# Redesigning a nanobody against a clostridial HTH domain-containing protein

The target, an HTH domain-containing protein from Clostridium: MVSTNLHYADDILRENIQGLAKNYKIELNTLSKMLGVNYIWLKDFMDKKVHLNIHFFNRMHLGENYKSTDDSANAPNALWFSHVISMLYDGIDTISEDSRVKAIIDGLTMNYAMSYESIALYSSLSLNDVESFMTDTNSISFEKKYKLAVATLFLHYLLKKEPNYDFTKAEGND

The starting nanobody, numbered sequentially along its chain: EVQLVESGGGLVQAGGSLRLSCVASGISFSYFTRAWYRQPPGNERDWVATIFPKKSIYADSVKGRFTVSRDNAKNTLYLQMNSLEPEDTATYYCWDFLFDIWGQGTLVTVSS

Here is the predicted structure of the unmutated complex.
């Protein structure tokens, strides 16, 4: 019998999900819609009727953005699911606002080869403002940070692509 | 240039300890989700541990022996490996969830 012994990780996620309802008013049906996770599976997970599949922690199962990668089940990818739940519950209190903006900027440069000069133009800021922010986020005013955050959020929203990890090379299963 | 660089691997006797480091450069997201994986000789890459903003999870084979942690000032991820066994022999890789990037790996050999 193959062991599926990530039960302590399941309980951590169940506690976080209960906390989303209590602390952020995200009830289970809303969470299902936010994540695109099947509601029945999610309810069964909370009722301890189903568990995370350890094979999905071998990152290679991040197919159709938490859409069913299992023909017979509505289970999300466990790594993705664990990531998103942990970020929703703990991320906002752990990752500073400035770090979140830096992450968007890094994403724009890494994923789209967008220059700091282009980002500055979209933000109505100078190139030096963007460069200074990336070196020391406290080197520019809050007004400039707001402009940068709004412009980079706009670009992120407009350009974002769903993750597409290569499952054929890592998993060995089709 | 964005890179993850692992270090701290080497030869160690069974029962010994090692601390691996993974230094990130060109990105600043030490608080985001990262993981350790390992590839035993002749085998596929296996998950070891994942660190989230405030919590960590471990594969059953290493739970209680390995601890993942981070130092955000140094943009560095750590893997403390205690009570090492010959089965822990592998190349260890760090991985960043946000950008799906890997380090080049560091070899750990545990002799019996």

Every structure here was predicted and every binding outcome inferred from those predictions, with nothing measured.

## Variant 1

The binder received isoleucine in place of Phe29 in CDR1, asparagine in place of Lys54 in CDR2 and leucine in place of Asp100 in CDR3. Predicted binding was far weaker, so the starting design remained the running best. Phe29 had lain against the target's Lys102, Ala103 and Asp106, and Lys54 against its Asp90, while Asp100 had no stable partner. The new complex could not be modelled reliably, leaving the cause open.

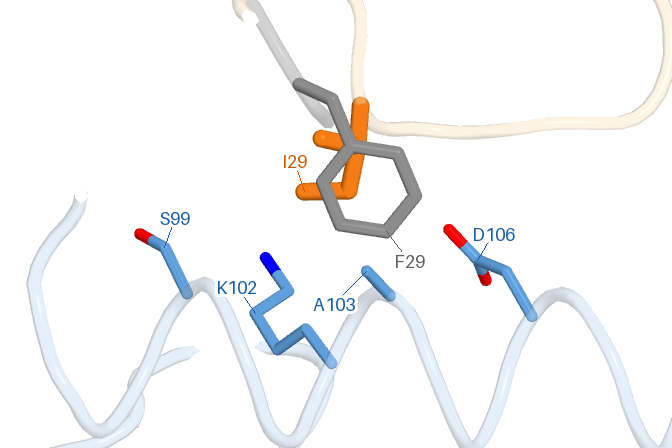
Isoleucine in place of Phe29 near the target's Lys102, Ala103 and Asp106, with the old side chain gray, the new one orange and target residues blue. These views use one predicted model apiece and draw its polar contacts as dashes; the description keeps to bonds found in a majority of the models.

## Variant 2

With tyrosine in place of Phe32, phenylalanine in place of Lys55 and asparagine in place of Leu98, predicted affinity increased, and this became the running best. Lys55 had made a hydrogen bond to the target's Asn16 and a salt bridge to its Asp90. Phenylalanine gave these up and packed against Ile12 and Ser86, suggesting that this patch suits a nonpolar ring. Tyr32 kept the old contacts, and Asn98 only grazed the target's His83.

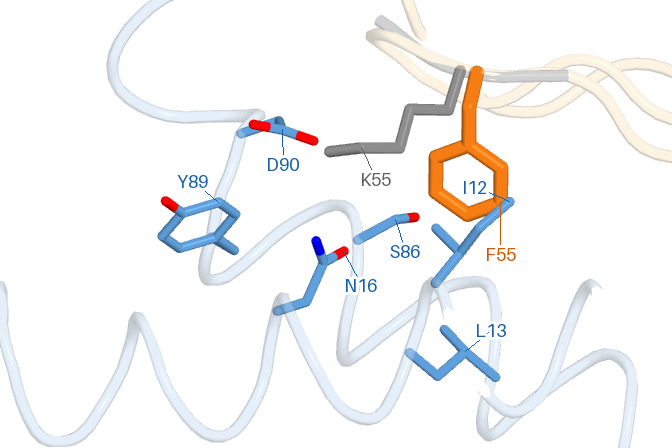
Phenylalanine in place of Lys55, with the target's Ile12, Asn16, Ser86 and Asp90.

## Variant 3

Leucine in place of Phe55, leucine in place of Asn98 and histidine in place of Phe99 weakened predicted binding and were dropped. Leu55 still reached the target's Ile12 but missed Ser86. In CDR3, Phe99 had covered the target's Asp106, Gly107 and Met110, whereas the smaller, more polar histidine met only Met110. Either loss of packing could have mattered.

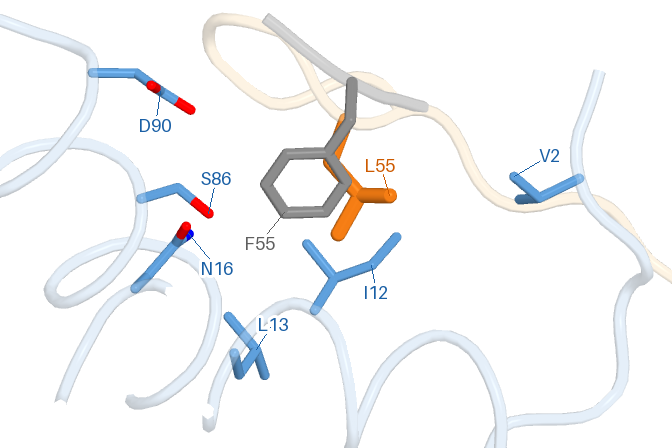
Leucine in place of Phe55, with the target's Ile12, Leu13 and Ser86.

## Variant 4

This variant had glycine in place of Tyr31, phenylalanine in place of Tyr32 and leucine in place of Asn98. Predicted affinity was essentially unchanged, and the running best stood. Gly31 only brushed the target's Thr94 and Ile95, where tyrosine had packed, so that ring seemed dispensable. Phe32 preserved the contacts with the target's Met87, Ile95 and Ala103.

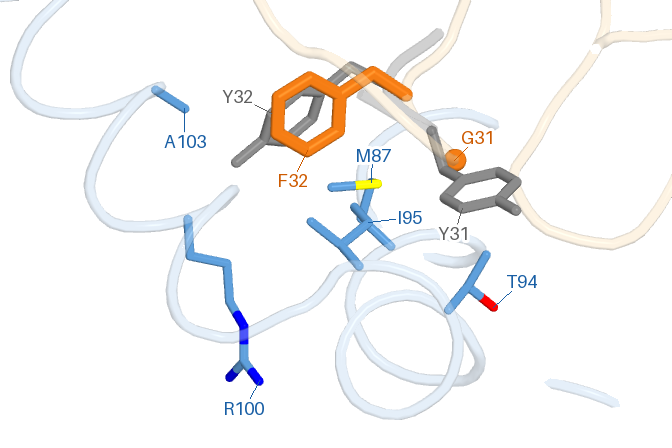
Phenylalanine in place of Tyr32 and glycine in place of Tyr31, with the target's Met87, Thr94, Ile95 and Ala103.

## Variant 5

Glutamine in place of Phe29, glycine in place of Tyr31 and tryptophan in place of Phe97 gave stronger predicted binding, and all were carried forward. Phe29 had no lasting contact in the running best, but glutamine hydrogen-bonded to the backbone of the target's Ala103. Trp97 retained the packing on the target's Leu79, Trp80 and His83, reached Phe167 and added a hydrogen bond to His83. Its larger ring and NH group plausibly helped, though no change was tested alone.

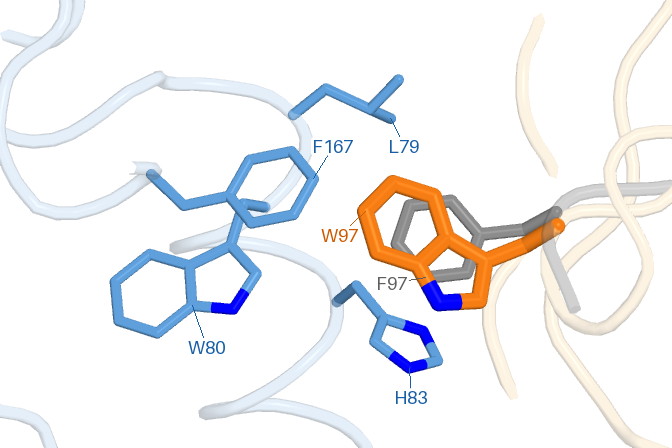
Tryptophan in place of Phe97, with the target's Leu79, Trp80, His83 and Phe167.

## Variant 6

Threonine in place of Ser28, phenylalanine in place of Tyr32 and phenylalanine in place of Trp97 left predicted affinity about level, and none was kept. Thr28 preserved serine's hydrogen bonding to the target's Asp106. Phe97 lost the target's Phe167 and the hydrogen bond to its His83, while Phe32 picked up Ala103. Either these effects offset each other or tryptophan's extra contacts were worth little.

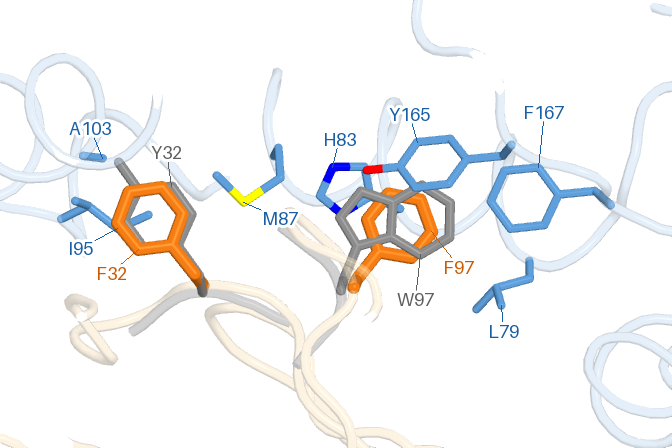
Phenylalanine in place of both Trp97 and Tyr32, with the target's His83, Ile95, Ala103 and Phe167.

## Variant 7

The changes were asparagine in place of Tyr32, tryptophan in place of Thr50 and tyrosine in place of Trp95. Predicted affinity decreased, and they were discarded. The small, polar Asn32 scarcely met the target's Met87 and Ile95, and Tyr95 lost tryptophan's packing on its Arg59 and Leu79. Trp50 settled against the target's Phe57 and Leu79, apparently without compensating.

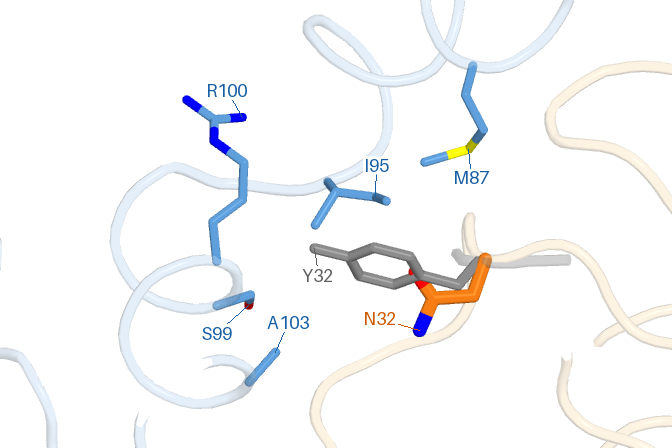
Asparagine in place of Tyr32, with the target's Met87, Ile95 and Ala103.

## Variant 8

CDR1 took alanine in place of Ser28, glycine in place of Ser30 and phenylalanine in place of Tyr32. Predicted binding was stronger, making this the running best. Ala28 gave up serine's side-chain hydrogen bond to the target's Asp106, kept the backbone one and added packing on Ala103. Phe32 traded the target's Met87 for Ala103. The backbones of the binder's Gln29 and Gly31 gained hydrogen bonds to the target's Ser99 and Thr94, respectively, so smaller side chains may have let the loop seat more closely.

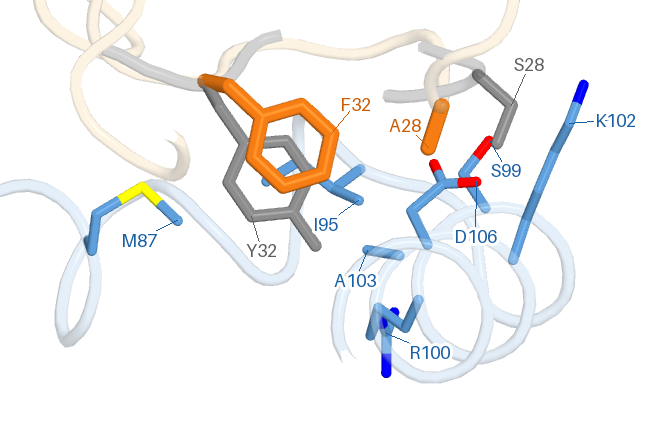
Phenylalanine in place of Tyr32 and alanine in place of Ser28, with the target's Ile95, Lys102, Ala103 and Asp106.

## Variant 9

With tyrosine in place of Gly30, tyrosine in place of Phe55 and lysine in place of Asn98, predicted affinity fell and the running best held. Tyr30 made new contacts with the target's Ser99, Lys102, Ala103 and Asp106, but the binder's Ala28 lost its hold on that same helix, as though displaced. Tyr55 lost the target's Leu13, which Phe55 had reached since variant 5, and Lys98 met its Ala103.

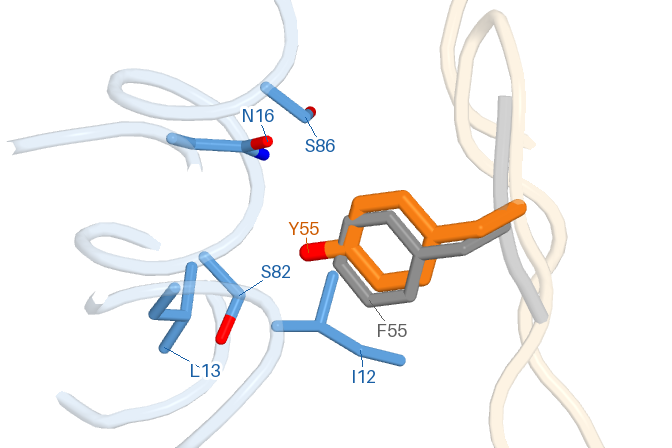
Tyrosine in place of Phe55, with the target's Ile12, Leu13 and Ser86.

## Variant 10

Threonine in place of Ala28, tyrosine in place of Gly31 and phenylalanine in place of Trp97 lowered predicted affinity and were not retained. Tyr31 engaged the target's Ala103, but the loop's backbone hydrogen bonds to the target's Thr94 and Ser99 disappeared. Phe97 again fell short of the target's Phe167. Since threonine at 28 and phenylalanine at 97 had been tolerated earlier, bulk at 31 was a reasonable suspect in the remodelled loop.

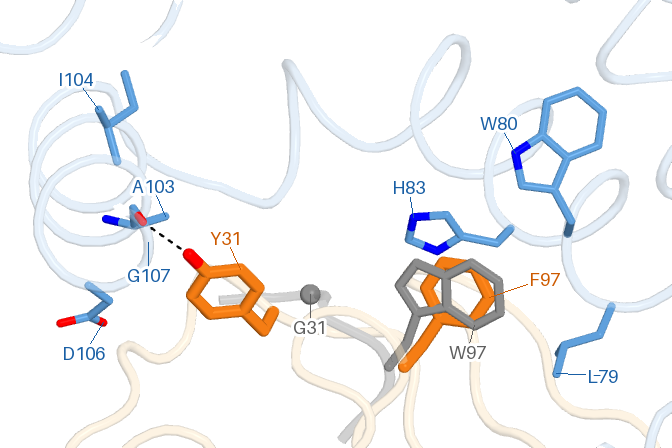
Phenylalanine in place of Trp97 and tyrosine in place of Gly31, with the target's Trp80, His83 and Ala103.

## Variant 11

Next came leucine in place of Thr33, leucine in place of Phe55 and valine in place of Phe99. Predicted binding was much weaker, and the variant was set aside. Leu33 packed on the target's Leu79 and His83 but could not supply threonine's hydrogen bond to that histidine. Leu55 traded the target's Ser86 for Ala9, and Val99 no longer covered its Gly107, where the absence of a side chain probably suits a flat ring.

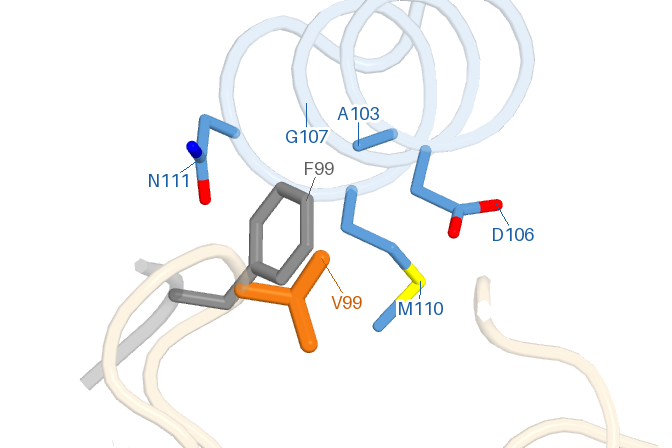
Valine in place of Phe99, with the target's Asp106, Gly107 and Met110.

## Variant 12

In CDR2, leucine in place of Thr50, tyrosine in place of Phe55 and glutamate in place of Ser56 made no appreciable difference to predicted affinity, so the running best stayed. Leu50 packed more fully on the target's Phe57 and Leu79, perhaps balancing Tyr55's loss of the target's Leu13. Glu56, like serine, only skimmed the target's Tyr8.

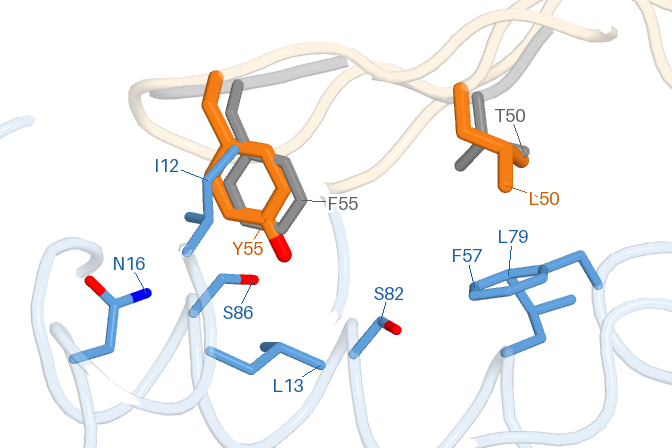
Tyrosine in place of Phe55 and leucine in place of Thr50, with the target's Ile12, Leu13, Phe57 and Leu79.

## Variant 13

Predicted binding for threonine in place of Ala28, threonine in place of Ser56 and leucine in place of Ile57 was weaker, and the changes were dropped. The local contacts offered little explanation: Thr28 added a hydrogen bond to the target's Asp106, and Leu57 kept the target's Tyr8 and Phe57 while gaining Ala9. The cost may have lain in CDR1, whose backbone again let go of the target's Ser99 and Thr94.

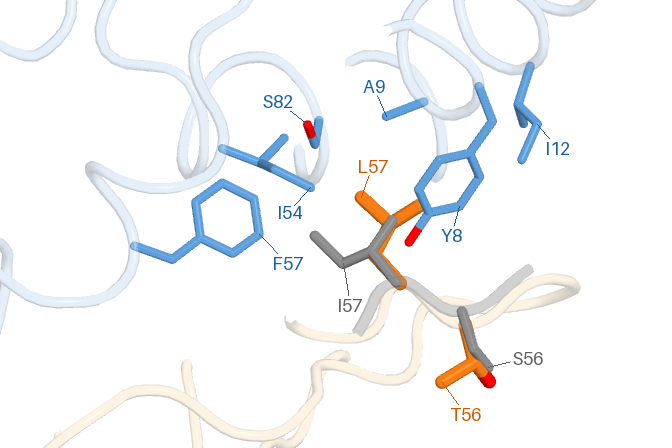
Leucine in place of Ile57 and threonine in place of Ser56, with the target's Tyr8, Ala9 and Phe57.

## Variant 14

Serine in place of Ala28, arginine in place of Phe55 and phenylalanine in place of Trp97 sharply decreased predicted affinity, and none was kept. Arg55 touched only the target's Ile12, putting a charge where a ring had packed without restoring the original lysine's salt bridge. Phe97 lacked tryptophan's extra contacts, and although Ser28 hydrogen-bonded to the target's Asp106, the loop's backbone bonds to Ser99 and Thr94 were lost.

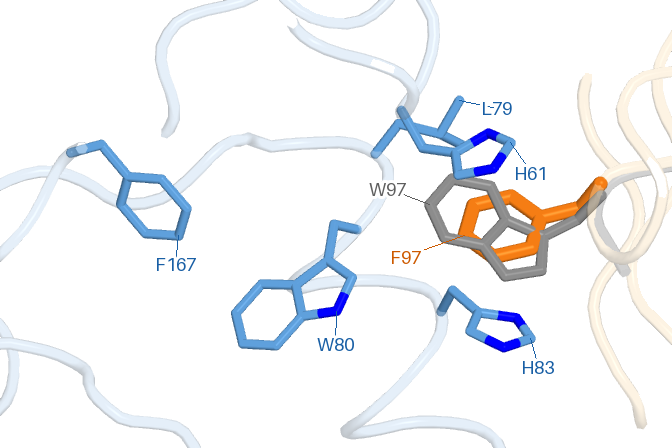
Phenylalanine in place of Trp97, with the target's Leu79, Trp80, His83 and Phe167.

## Variant 15

The binder was given isoleucine in place of Gln29, phenylalanine in place of Trp97 and histidine in place of Phe99. Predicted binding was far weaker than for the running best, which stood. Ile29 lost the backbone bond to the target's Ser99 and found no other partner. His99 again met only the target's Met110, and Phe97 missed its Phe167, so both loops gave up contacts together.

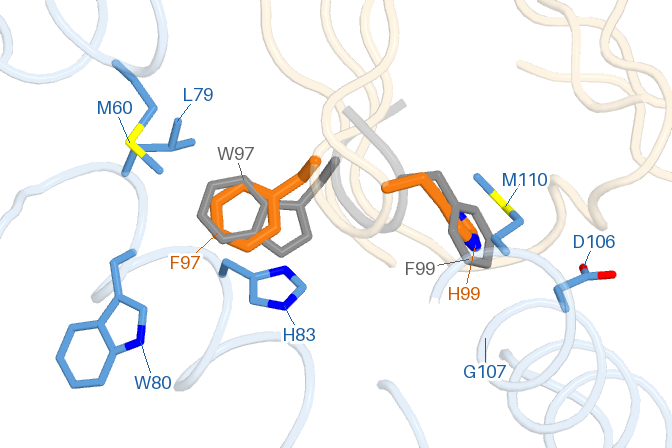
Phenylalanine in place of Trp97 and histidine in place of Phe99, with the target's Trp80, His83, Gly107 and Met110.

## Variant 16

With lysine in place of Gly31, proline in place of Phe32 and tryptophan in place of Tyr58, predicted affinity dropped steeply, and the variant was discarded. Lys31 touched the target's Thr94 without glycine's backbone bond. Proline abandoned the target's Ile95 and Ala103, and its restricted backbone may have distorted CDR1. The backbone hydrogen bond from binder position 58 moved from the target's Tyr8 to Asn5.

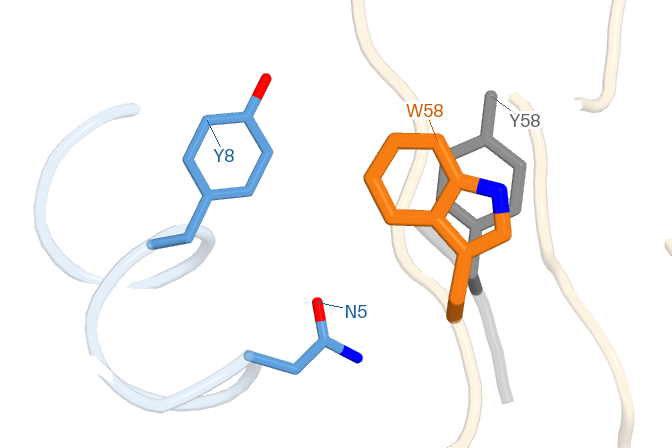
Tryptophan in place of Tyr58, with the target's Asn5 and Tyr8.

## Variant 17

Alanine in place of Pro53, histidine in place of Phe55 and valine in place of Ile101 gave weaker predicted binding and were not adopted. Proline had nestled against the target's Ser86, Met87, Asp90, Gly91 and Thr94, whereas alanine packed only on Asp90, with a backbone bond to Ser86. His55 retained only the target's Ile12. Binder position 101 made no stable contact either way, which pointed to the CDR2 changes.

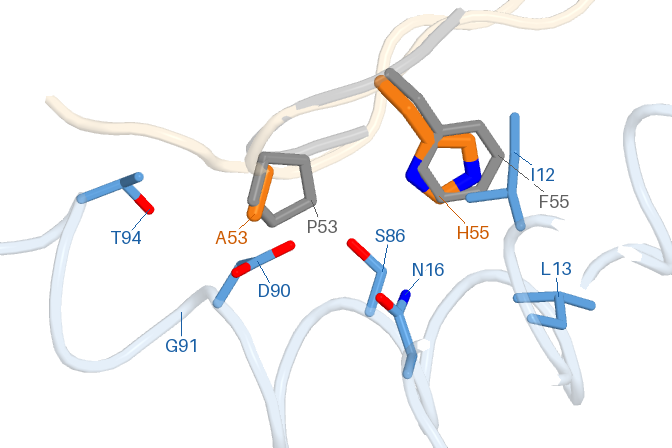
Alanine in place of Pro53 and histidine in place of Phe55, with the target's Ile12, Ser86, Asp90 and Gly91.

## What the target wants from a binder

The best design overall was variant 8, which also inherited changes from variants 2 and 5. Its interface was modelled with confidence, and its predicted binding was far stronger than that of the starting nanobody.

Its sequence: EVQLVESGGGLVQAGGSLRLSCVASGIAQGGFTRAWYRQPPGNERDWVATIFPKFSIYADSVKGRFTVSRDNAKNTLYLQMNSLEPEDTATYYCWDWNFDIWGQGTLVTVSS

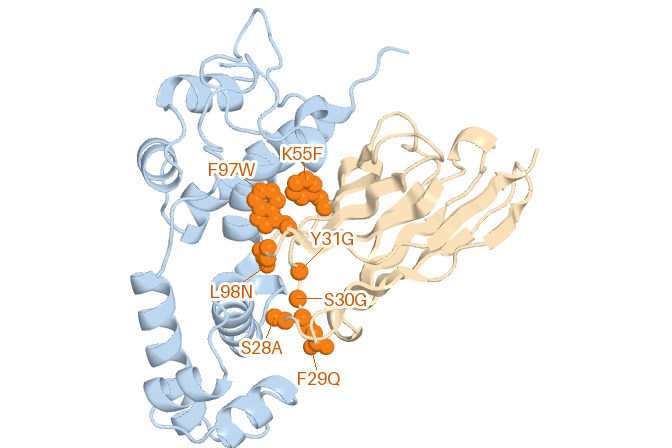
The whole final complex, with the target pale blue, the binder pale orange and side chains that differ from the start as orange spheres.

Because changes always came in groups, individual preferences remain inferences. The predictions favor aromatic side chains at binder positions 32, 55, 97 and 99. Phenylalanine or tyrosine at 32 covered the target's Ile95. Phenylalanine at 55 suited its Ile12, Leu13 and Ser86, with tyrosine sometimes tolerated. Tryptophan at 97 fitted against the target's Leu79, Trp80, His83 and Phe167, although phenylalanine could sometimes serve, and phenylalanine at 99 lay over its Asp106, Gly107 and Met110.

In CDR1, the predictions favor alanine at 28, glutamine at 29 and glycines at 30 and 31, a compact loop whose backbone bonded to the target's Thr94, Ser99 and Asp106. They also support keeping the binder's Thr33 for its hydrogen bond to the target's His83, Pro53 for its fit around the target's Gly91, and Trp95 against the target's Arg59 and Leu79.

They disfavor bulk at binder positions 30 and 31 once the loop is seated, isoleucine at 29, and asparagine or proline at 32. Leucine, histidine or arginine at 55 and histidine or valine at 99 likewise appeared only in variants with weaker predicted binding.